# Antibody substitutions against a 4-fold beta flower protein

A site that mixes aromatic and aliphatic side chains with charged ones poses a chemical problem: a binder must cover the nonpolar surface without stranding the polar groups beside it. The target here was such a case, a 4-fold beta flower protein from Sediminibacterium (possibly a single domain of it), and the binder was an antibody Fv. All structures and outcomes below are computer predictions, not measurements.

Target sequence: MHALYNHSGELIAYQYQNALVHPENMQVLGLVLGNCVFDQRARVLGKLFQQKVYNLSGEVLASKADESMPIPDDLDTAGIIQEAWKILVLIKDHSCAWVTAKTSWAPYSLAELIYAF

Starting Fv: VH: EVQLVESGGGLVQPGRSLTLSCGASGFTFSRSGMHWVRQAPGKGLEWVSGISGILGSTGYADSVKGRFIISRDNAKNSLYLHMRSLTAEDTALYYCAKGQLSSSTTSLYIDYWGQGTLVTVSS VL: QSVLTQPPSVSAAPGQKVAISCSGSTSNKDLLGVSWYQQFPGTAPKLLLYDNNKRPSGIPDRFSGSKSGTSATLGITGLQTGDEAVYFCSTWDIRLKRFLFGGGTKLTVL

Predicted structure:
């Protein structure tokens, strides 16, 4: 599992396979499919490329840790997959527009997109 | 200084419509999630509806879904609640509320409240 | 629908301490972040605590919060007659995408 951080280095979420999950309760908050990042409603939020999540304007939303974390023995992996499937069936096209990557961060993070509406 | 000022409340007959407004100042309105929370006389707080700042996504309590529509005008720093098919159970003080995401990015809360606008639904 | 449970009232004498509980229903397995609001009669709610135990500027440290799994607690020490109010707990339910509120606890200082 890989951690995702905001600009200040605060933990936003983990990526487990294609799922973005809440770091405390492992609730599925979104998907990464074909480098495209989707929220729970299957809206395209941006692109994951070279360990960074970019919005559609190419600004940085999150950085992904290089090192993987161990999978907890008590993790409900079947539950994560079932919840991820509910989002996956809403996605009609997993391709997303080309993004010209910037070095600048957006004035918001991925957290504002996945935790609120 | 953050300010939220509600208006548009009043006495209406059951089955009629009413639009509430909230004027906001002192923060970046377009990036803030905004909410309506109501309080029936002598009762507790009930979340009614919310709208996100960045994506404009909306949510509704089950009791109002299909009857109420939340909207915002970022150019006017204004939040709206369009209420249709009103019943006596909608009688309440309606608060405009500013959402805030904590620095830990795992909790959302209301950092500022307006003073409310009273809606009374009665024959 | 999911509701947070609070005792309807608590009381204690001036200078003493009180604890107000807040617990989630079965559909809200963990309280991830709890906020507390203070409401005096005839006024709007005011933010008292956020993110379980964080105080906004201007809130004295005699107001404290804690969380344990499905339960949260607001603690008030050195009670004053001016603390007499209704206290609401709240959480944002990430799954349902809505705020949940407790029923409120009326604090009487006698």
């Amino acid at each position: 599992m890989h951690a995702l951080y905001n600009h200040s280095g605060e933990l936003i979420a983990y990526q487990y396979q294609n799922a973005l999950v809440h770091p405390e309760n492992m609730q599925v908050l979104g998907l990464v499919l074909g480098n495209c990042v989707f929220d729970q409603r299957a809206r395209v939020l941006g692109k994951l490329f070279q360990q960074k999540v970019y919005n559609l304007s190419g600004e940085v939303l999150a950085s992904k840790a290089d090192e993987s974390m161990p999978i907890p023995d008590d993790l409900d992996t079947a539950g994560i997959i079932q919840e991820a499937w509910k989002i996956l069936v809403l996605i009609k096209d997993h391709s997303c527009a080309w993004v010209t990557a910037k070095t600048s961060w957006a004035p918001y993070s991925l957290a504002e997109l996945i935790y609120a509406f | 200084e953050v300010q939220l000022v509600e208006s548009g409340g009043g006495l209406v007959q059951p089955g009629r419509s009413l639009t509430l407004s909230c004027g906001a100042s002192g923060f970046t309105f377009s990036r803030s999630g905004m909410h309506w929370v109501r309080q029936a006389p002598g009762k507790g707080l009930e979340w009614v509806s919310g709208i996100s700042g960045i994506l404009g996504s909306t949510g509704y309590a089950d009791s109002v879904k299909g009857r109420f529509i939340i909207s915002r005008d970022n150019a006017k720093n204004s939040l709206y609640l369009h209420m249709r098919s009103l019943t006596a159970e909608d009688t309440a003080l309606y608060y405009c509320a500013k959402g805030q995401l904590s620095s830990s990015t795992t909790s959302l809360y209301i950092d500022y409240w307006g003073q409310g606008t009273l809606v009374t639904v009665s024959s | 629908q999911s509701v947070l449970t609070q005792p309807p009232s608590v009381s204690a004498a001036p200078g003493q301490k009180v604890a107000i509980s807040c617990s989630g229903s079965t559909s809200n397995k963990d309280l991830l972040g709890v906020s507390w609001y203070q409401q005096f009669p005839g006024t709007a709610p005011k933010l008292l605590l956020y993110d379980n135990n964080k105080r906004p500027s201007g809130i004295p440290d005699r107001f404290s919060g804690s969380k344990s799994g499905t339960s949260a607690t607001l603690g008030i020490t050195g009670l004053q007659t001016g603390d007499e109010a209704v206290y609401f707990c709240s959480t944002w339910d990430i799954r349902l995408k809505r705020f949940l509120f407790g029923g409120g606890t009326k604090l009487t200082v006698l």

Antibody residues are labelled VH or VL and numbered sequentially along each chain. Residues without that label belong to the target.

In the starting model, target Phe117 lay among VH His35, Trp47 and Ser52 and VL Trp92 and Lys97. CDR-H2 met target Arg41, Arg43, Tyr108 and Leu113, while CDR-L1 covered His22, Glu24 and Asn25. Each mutant was compared with the parent sequence, meaning the best design up to that point.

## VH Gly50 to Ile and VH Gly59 to Val

Isoleucine in place of VH Gly50, with valine in place of VH Gly59, was strongly disfavored by the calculation. Both CDR-H2 glycines had grazed target Phe117, and the mutant could not be placed reliably on the target. Branched side chains may have crowded the ring, though neither substitution could be blamed individually.

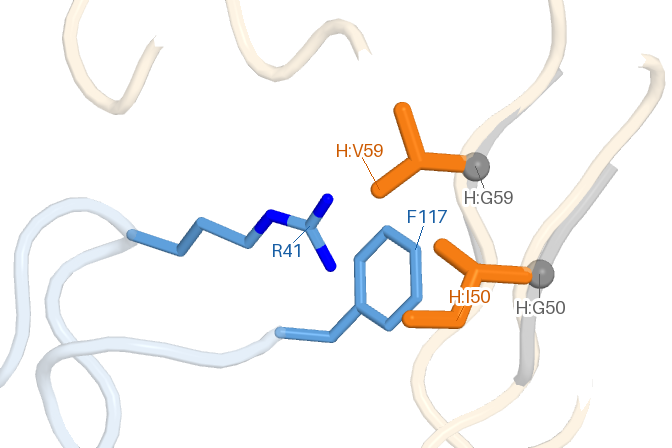
VH Gly50 to Ile and Gly59 to Val are overlaid on the earlier pose near target Arg41 and Phe117, with old side chains gray, new ones orange and target residues blue. The close-ups each come from a single predicted structure, whose polar contacts are dashed; a bond that most other predictions lack is treated as absent in the text.

## VH Gly59 to Trp

Tryptophan in place of VH Gly59 was predicted to be highly deleterious. Light contact with target Phe117 again gave way to an uncertain binding pose, suggesting that there was little room here for a large side chain.

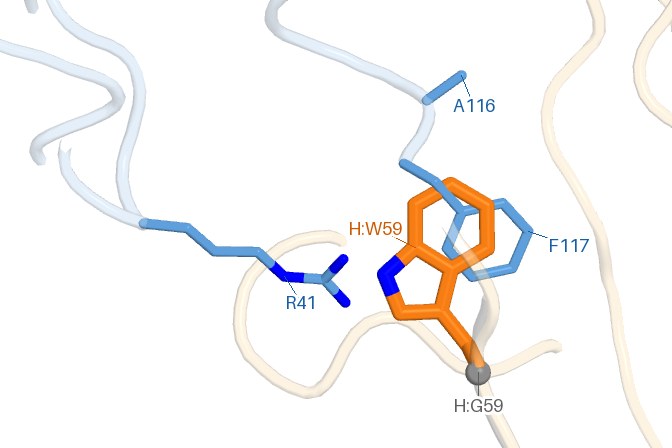
VH Gly59 to Trp is overlaid on the earlier pose near target Arg41, Ala116 and Phe117.

## VH Ser57 to Tyr and VH Leu108 to Tyr

Tyrosines in place of VH Ser57 and VH Leu108 were favored, and this mutant became the parent sequence. In CDR-H2, the serine's hydrogen bond to target Arg43 was replaced by packing against Arg43 and Phe117. In CDR-H3, where the leucine had made no lasting contact, the new ring reached target Ala116 and Phe117.

Flat rings can stack on arginine as well as phenylalanine, and the added packing plausibly outweighed losses such as the backbone hydrogen bond from VH Thr58 to target Arg41. The credit could not be divided between the tyrosines.

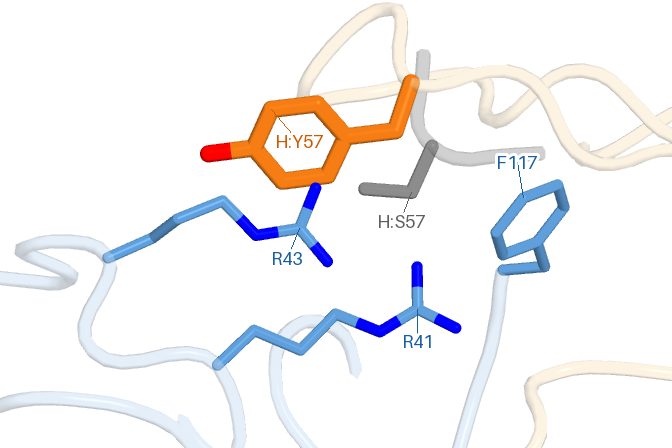
VH Ser57 to Tyr is shown with target Arg41, Arg43 and Phe117.

## VL Leu31 to Gln

The calculation weighed heavily against glutamine in place of VL Leu31. The leucine had no persistent target contact, yet the mutant lacked a reliable pose. Contacts did not explain this, although the leucine may have supported the shape of CDR-L1.

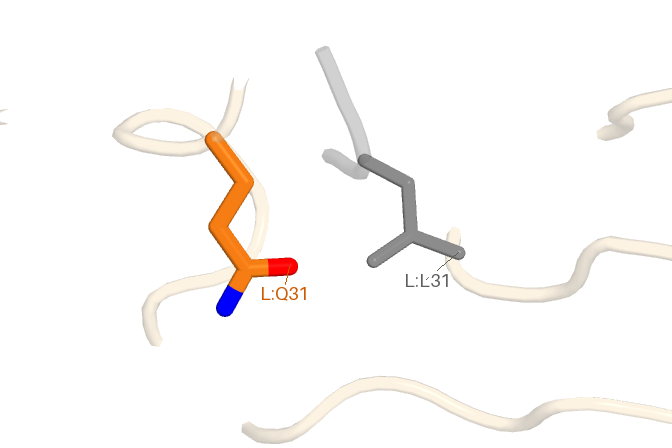
VL Leu31 to Gln is overlaid on the earlier pose, with no target residue near enough to draw.

## VH Tyr57 to Trp

Tryptophan in place of VH Tyr57 was predicted to be neutral, so tyrosine stayed. The indole still lay against target Arg43 and Phe117 and also reached Leu45. Either aromatic ring apparently served, with no benefit from the extra size.

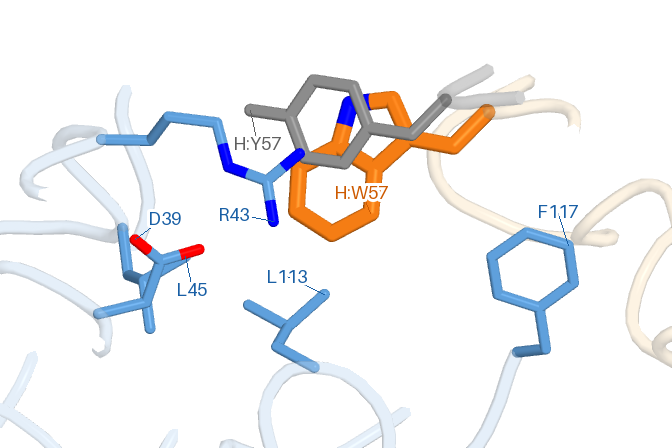
VH Tyr57 to Trp is shown with target Arg43, Leu45 and Phe117.

## VL Asp30 to Gly

Glycine in place of VL Asp30 was predicted to be beneficial and entered the parent sequence. The aspartate had only brushed target Asn25, and the glycine made no lasting contact. However, neighboring VL Lys29 now packed against Asn25, and VL Leu32 against Glu24. Glycine may have let CDR-L1 settle closer, or removed a negative charge unwelcome near target Glu24.

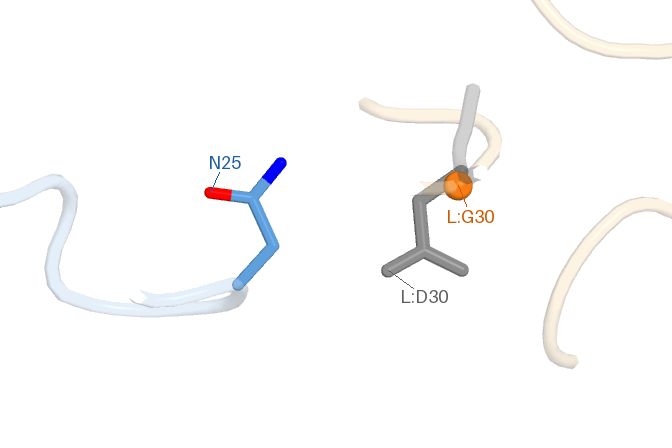
VL Asp30 to Gly is shown with target Asn25.

## VH Tyr108 to Ile

With isoleucine in place of VH Tyr108, predicted binding weakened. The shorter, branched side chain kept target Phe117 but lost Ala116, and VL Trp92 lost its hydrogen bond to the backbone of target Tyr115. New polar contacts, including a salt bridge from VH Arg31 to target Glu112, evidently did not compensate. Nonpolar character alone seemed insufficient here.

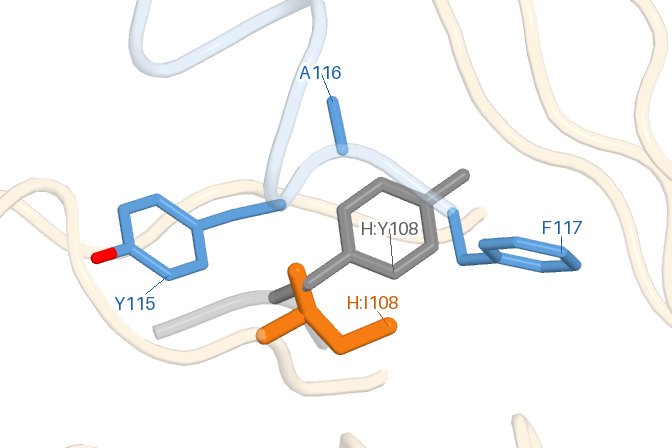
VH Tyr108 to Ile is shown with target Tyr115, Ala116 and Phe117.

## VH Tyr57 to Thr and VH Tyr108 to Glu

Threonine in place of VH Tyr57, combined with glutamate in place of VH Tyr108, was strongly disfavored. Threonine retained the hydrogen bond and packing that tyrosine then made with target Arg43, but no longer touched Phe117. Glutamate kept Ala116 and exchanged packing on Phe117 for a hydrogen bond to its backbone. Uncovering that ring while bringing a charge close was probably costly.

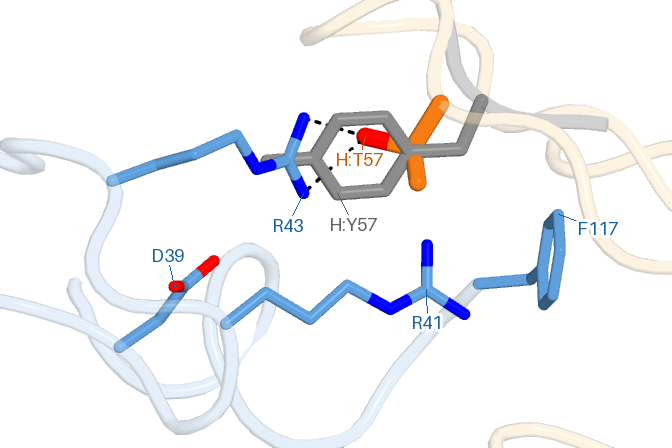
VH Tyr57 to Thr is shown with target Arg41, Arg43 and Phe117.

## VL Lys97 to Met

The calculation favored methionine in place of VL Lys97, and it was carried into the parent sequence. This CDR-L3 lysine had packed against target Phe117 and hydrogen-bonded to the Ile114 backbone. Methionine gave up that bond, kept Phe117 and added packing against Arg41, while VL Ile94 gained a backbone hydrogen bond to target Gln40. An uncharged chain of similar length probably suited a space between an aromatic ring and a positive arginine.

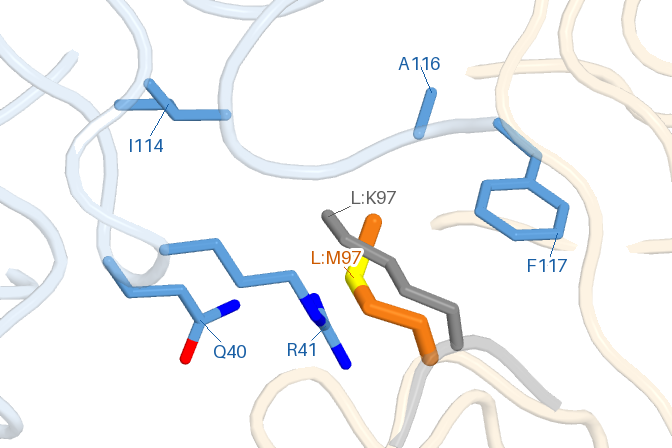
VL Lys97 to Met is shown with target Gln40, Arg41, Ile114 and Phe117.

## VH Tyr108 to Ser and VL Arg98 to Val

Serine in place of VH Tyr108, together with valine in place of VL Arg98, was predicted to be deleterious. Serine hydrogen-bonded to the backbone of target Phe117 but no longer packed against it or Ala116, and the VL Trp92 bond to target Tyr115 disappeared. Neither residue at VL 98 made lasting target contact. The missing ring was therefore the likelier cause, though it was not isolated.

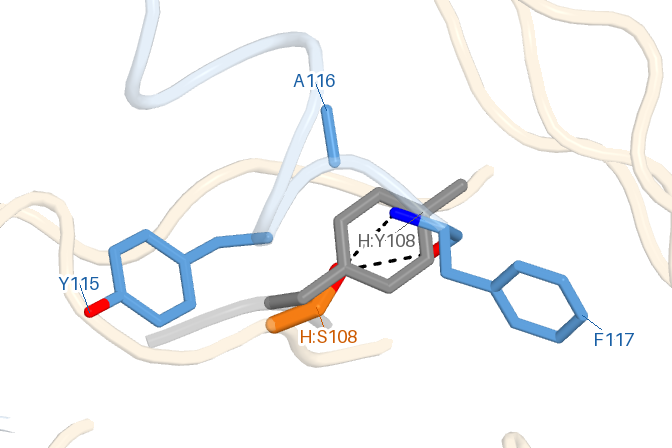
VH Tyr108 to Ser is shown with target Tyr115, Ala116 and Phe117.

## VH Ile51 to Tyr and VL Arg95 to Ser

Tyrosine in place of VH Ile51 and serine in place of VL Arg95 left the prediction essentially unchanged, and neither was kept. VH 51 only grazed target Phe117 in either form. At VL 95, a salt bridge to target Glu83 gave way to a hydrogen bond with Gln27 and a backbone hydrogen bond with Arg41. The polar contacts may have been roughly interchangeable.

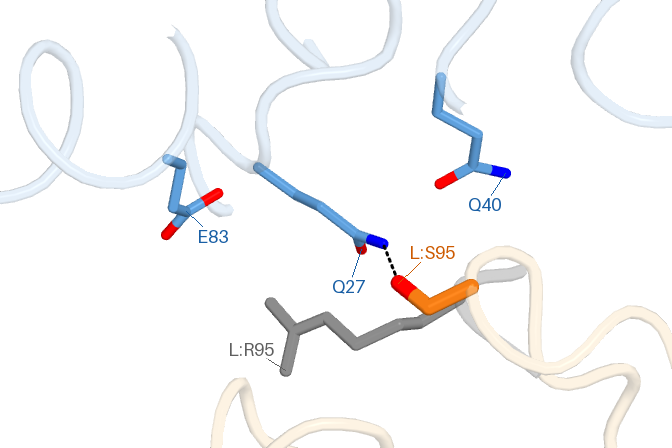
VL Arg95 to Ser is shown with target Gln27, Gln40 and Glu83.

## VH Tyr108 to Asn

Asparagine in place of VH Tyr108 was disfavored. It still touched target Ala116 and Phe117 and added hydrogen bonds to the backbone at Tyr115 and Phe117. As with isoleucine and serine, however, VL Trp92 lost its bond to target Tyr115. The tyrosine ring may have both covered more surface and held this stretch of the target in position.

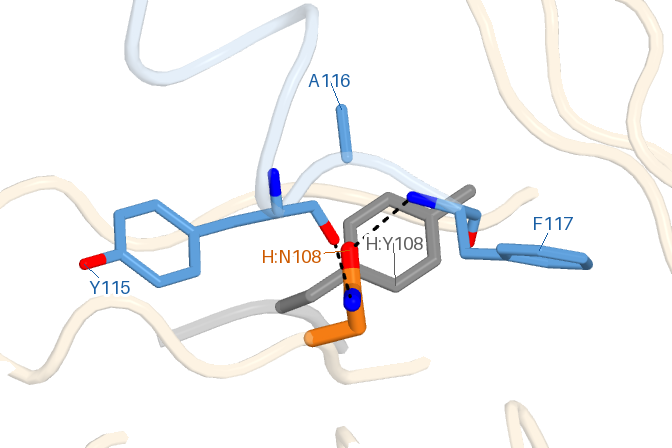
VH Tyr108 to Asn is shown with target Tyr115, Ala116 and Phe117.

## VH Leu55 to Ile

Isoleucine in place of VH Leu55 was neutral in the calculation, and leucine was retained. Both isomers packed against target Leu113, which was presumably the main requirement. A new backbone hydrogen bond to target Arg43, and another bond from VH Tyr57 to target Asp39, brought no clear gain.

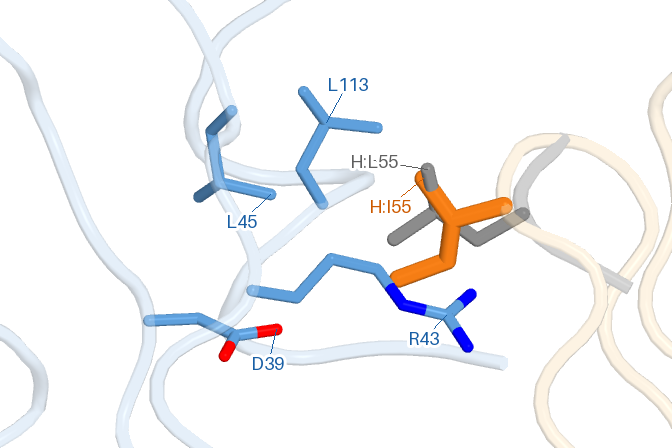
VH Leu55 to Ile is shown with target Asp39, Arg43 and Leu113.

## VH Ile54 to Gln and VL Ile94 to Met

A large fall in predicted binding followed when glutamine was put in place of VH Ile54 and methionine in place of VL Ile94. Glutamine stayed against target Tyr108 and Leu113 but lost Glu112. Methionine kept the contacts with target Gln40 and Tyr115 and extended to His22, Gln27 and Leu29. A polar amide on a nonpolar patch was a plausible cause, but a poor fit by methionine could not be excluded.

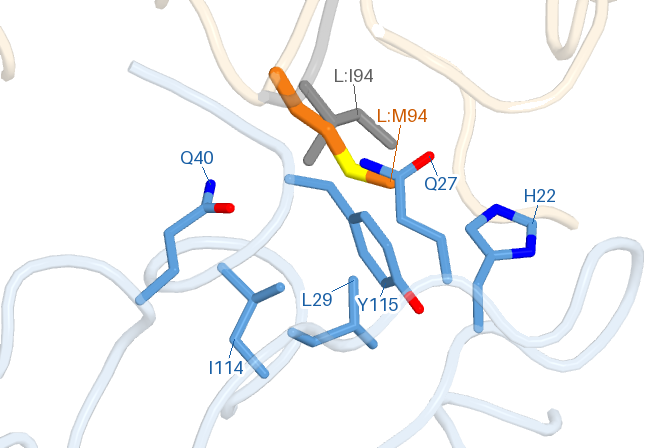
VL Ile94 to Met is shown with target His22, Gln27, Leu29, Gln40 and Tyr115.

## VH Ser103 to His and VL Lys29 to Tyr

Histidine in place of VH Ser103, paired with tyrosine in place of VL Lys29, was predicted to be deleterious. The serine had skimmed target Asn6 and Glu10, and histidine skimmed only Glu10. Tyrosine preserved the lysine's packing and backbone hydrogen bond with target Asn25 and added Gln27. Although VH Arg31 lost contact with target Pro107, the contacts offered no clear explanation.

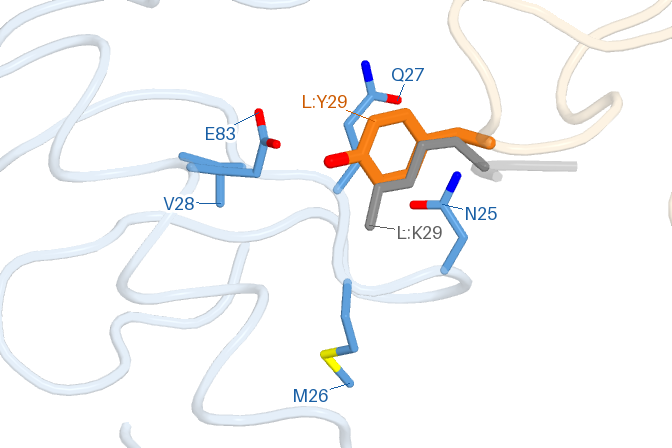
VL Lys29 to Tyr is shown with target Asn25, Gln27 and Glu83.

## VH Ser103 to Val

The calculation was indifferent to valine in place of VH Ser103, so serine remained. Valine lost the faint contact with target Asn6 and only brushed Glu10, consistent with a peripheral position in CDR-H3.

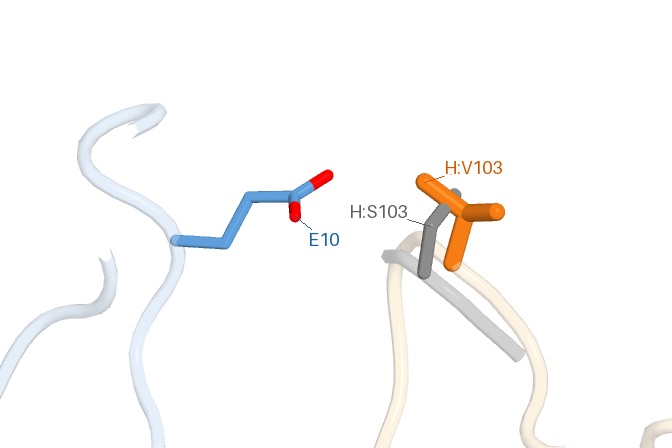
VH Ser103 to Val is shown with target Glu10.

## VL Ile94 to Thr

Threonine in place of VL Ile94 was disfavored. It kept the backbone hydrogen bond to target Gln40 and gained a bond to Gln27, but stopped packing against Tyr115. Elsewhere, VH Ile54 lost contact with target Glu112. A hydroxyl was apparently a poor exchange for nonpolar cover on the tyrosine ring.

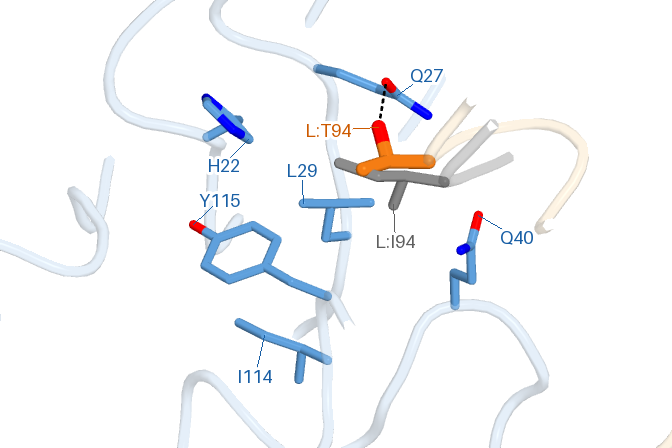
VL Ile94 to Thr is shown with target Gln27, Gln40 and Tyr115.

## The resulting design

The best design carried tyrosines in place of VH Ser57 and VH Leu108, glycine in place of VL Asp30 and methionine in place of VL Lys97. Its predicted binding was far better than that of the starting Fv, and its interface was modelled with confidence.

Final Fv: VH: EVQLVESGGGLVQPGRSLTLSCGASGFTFSRSGMHWVRQAPGKGLEWVSGISGILGYTGYADSVKGRFIISRDNAKNSLYLHMRSLTAEDTALYYCAKGQLSSSTTSYYIDYWGQGTLVTVSS VL: QSVLTQPPSVSAAPGQKVAISCSGSTSNKGLLGVSWYQQFPGTAPKLLLYDNNKRPSGIPDRFSGSKSGTSATLGITGLQTGDEAVYFCSTWDIRLMRFLFGGGTKLTVL

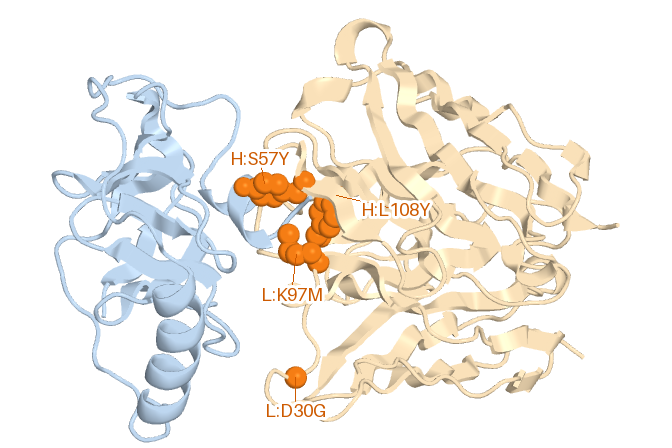
The final complex is shown with the target pale blue, the antibody pale orange and the side chains that differ from the start as orange spheres.

## What this target asks of a binder

The predictions favored enclosing target Phe117 with aromatic and uncharged side chains: tyrosine at VH 108 and methionine at VL 97, alongside VH His35 and VL Trp92. Tyrosine or tryptophan at VH 57 suited target Arg43. Aliphatic residues appeared to suit the flanks, with VH Ile54 on target Tyr108 and Leu113, leucine or isoleucine at VH 55 on Leu113, and VL Ile94 on Tyr115. In CDR-L1, beside target Glu24 and Asn25, glycine was preferred to aspartate at VL 30.

The calculation argued against bulk at VH 59 (and possibly VH 50), glutamine at VL 31, and smaller nonaromatic residues at VH 108. Above all, it disfavored trading packing on target Tyr115, Ala116 or Phe117 for hydrogen bonds.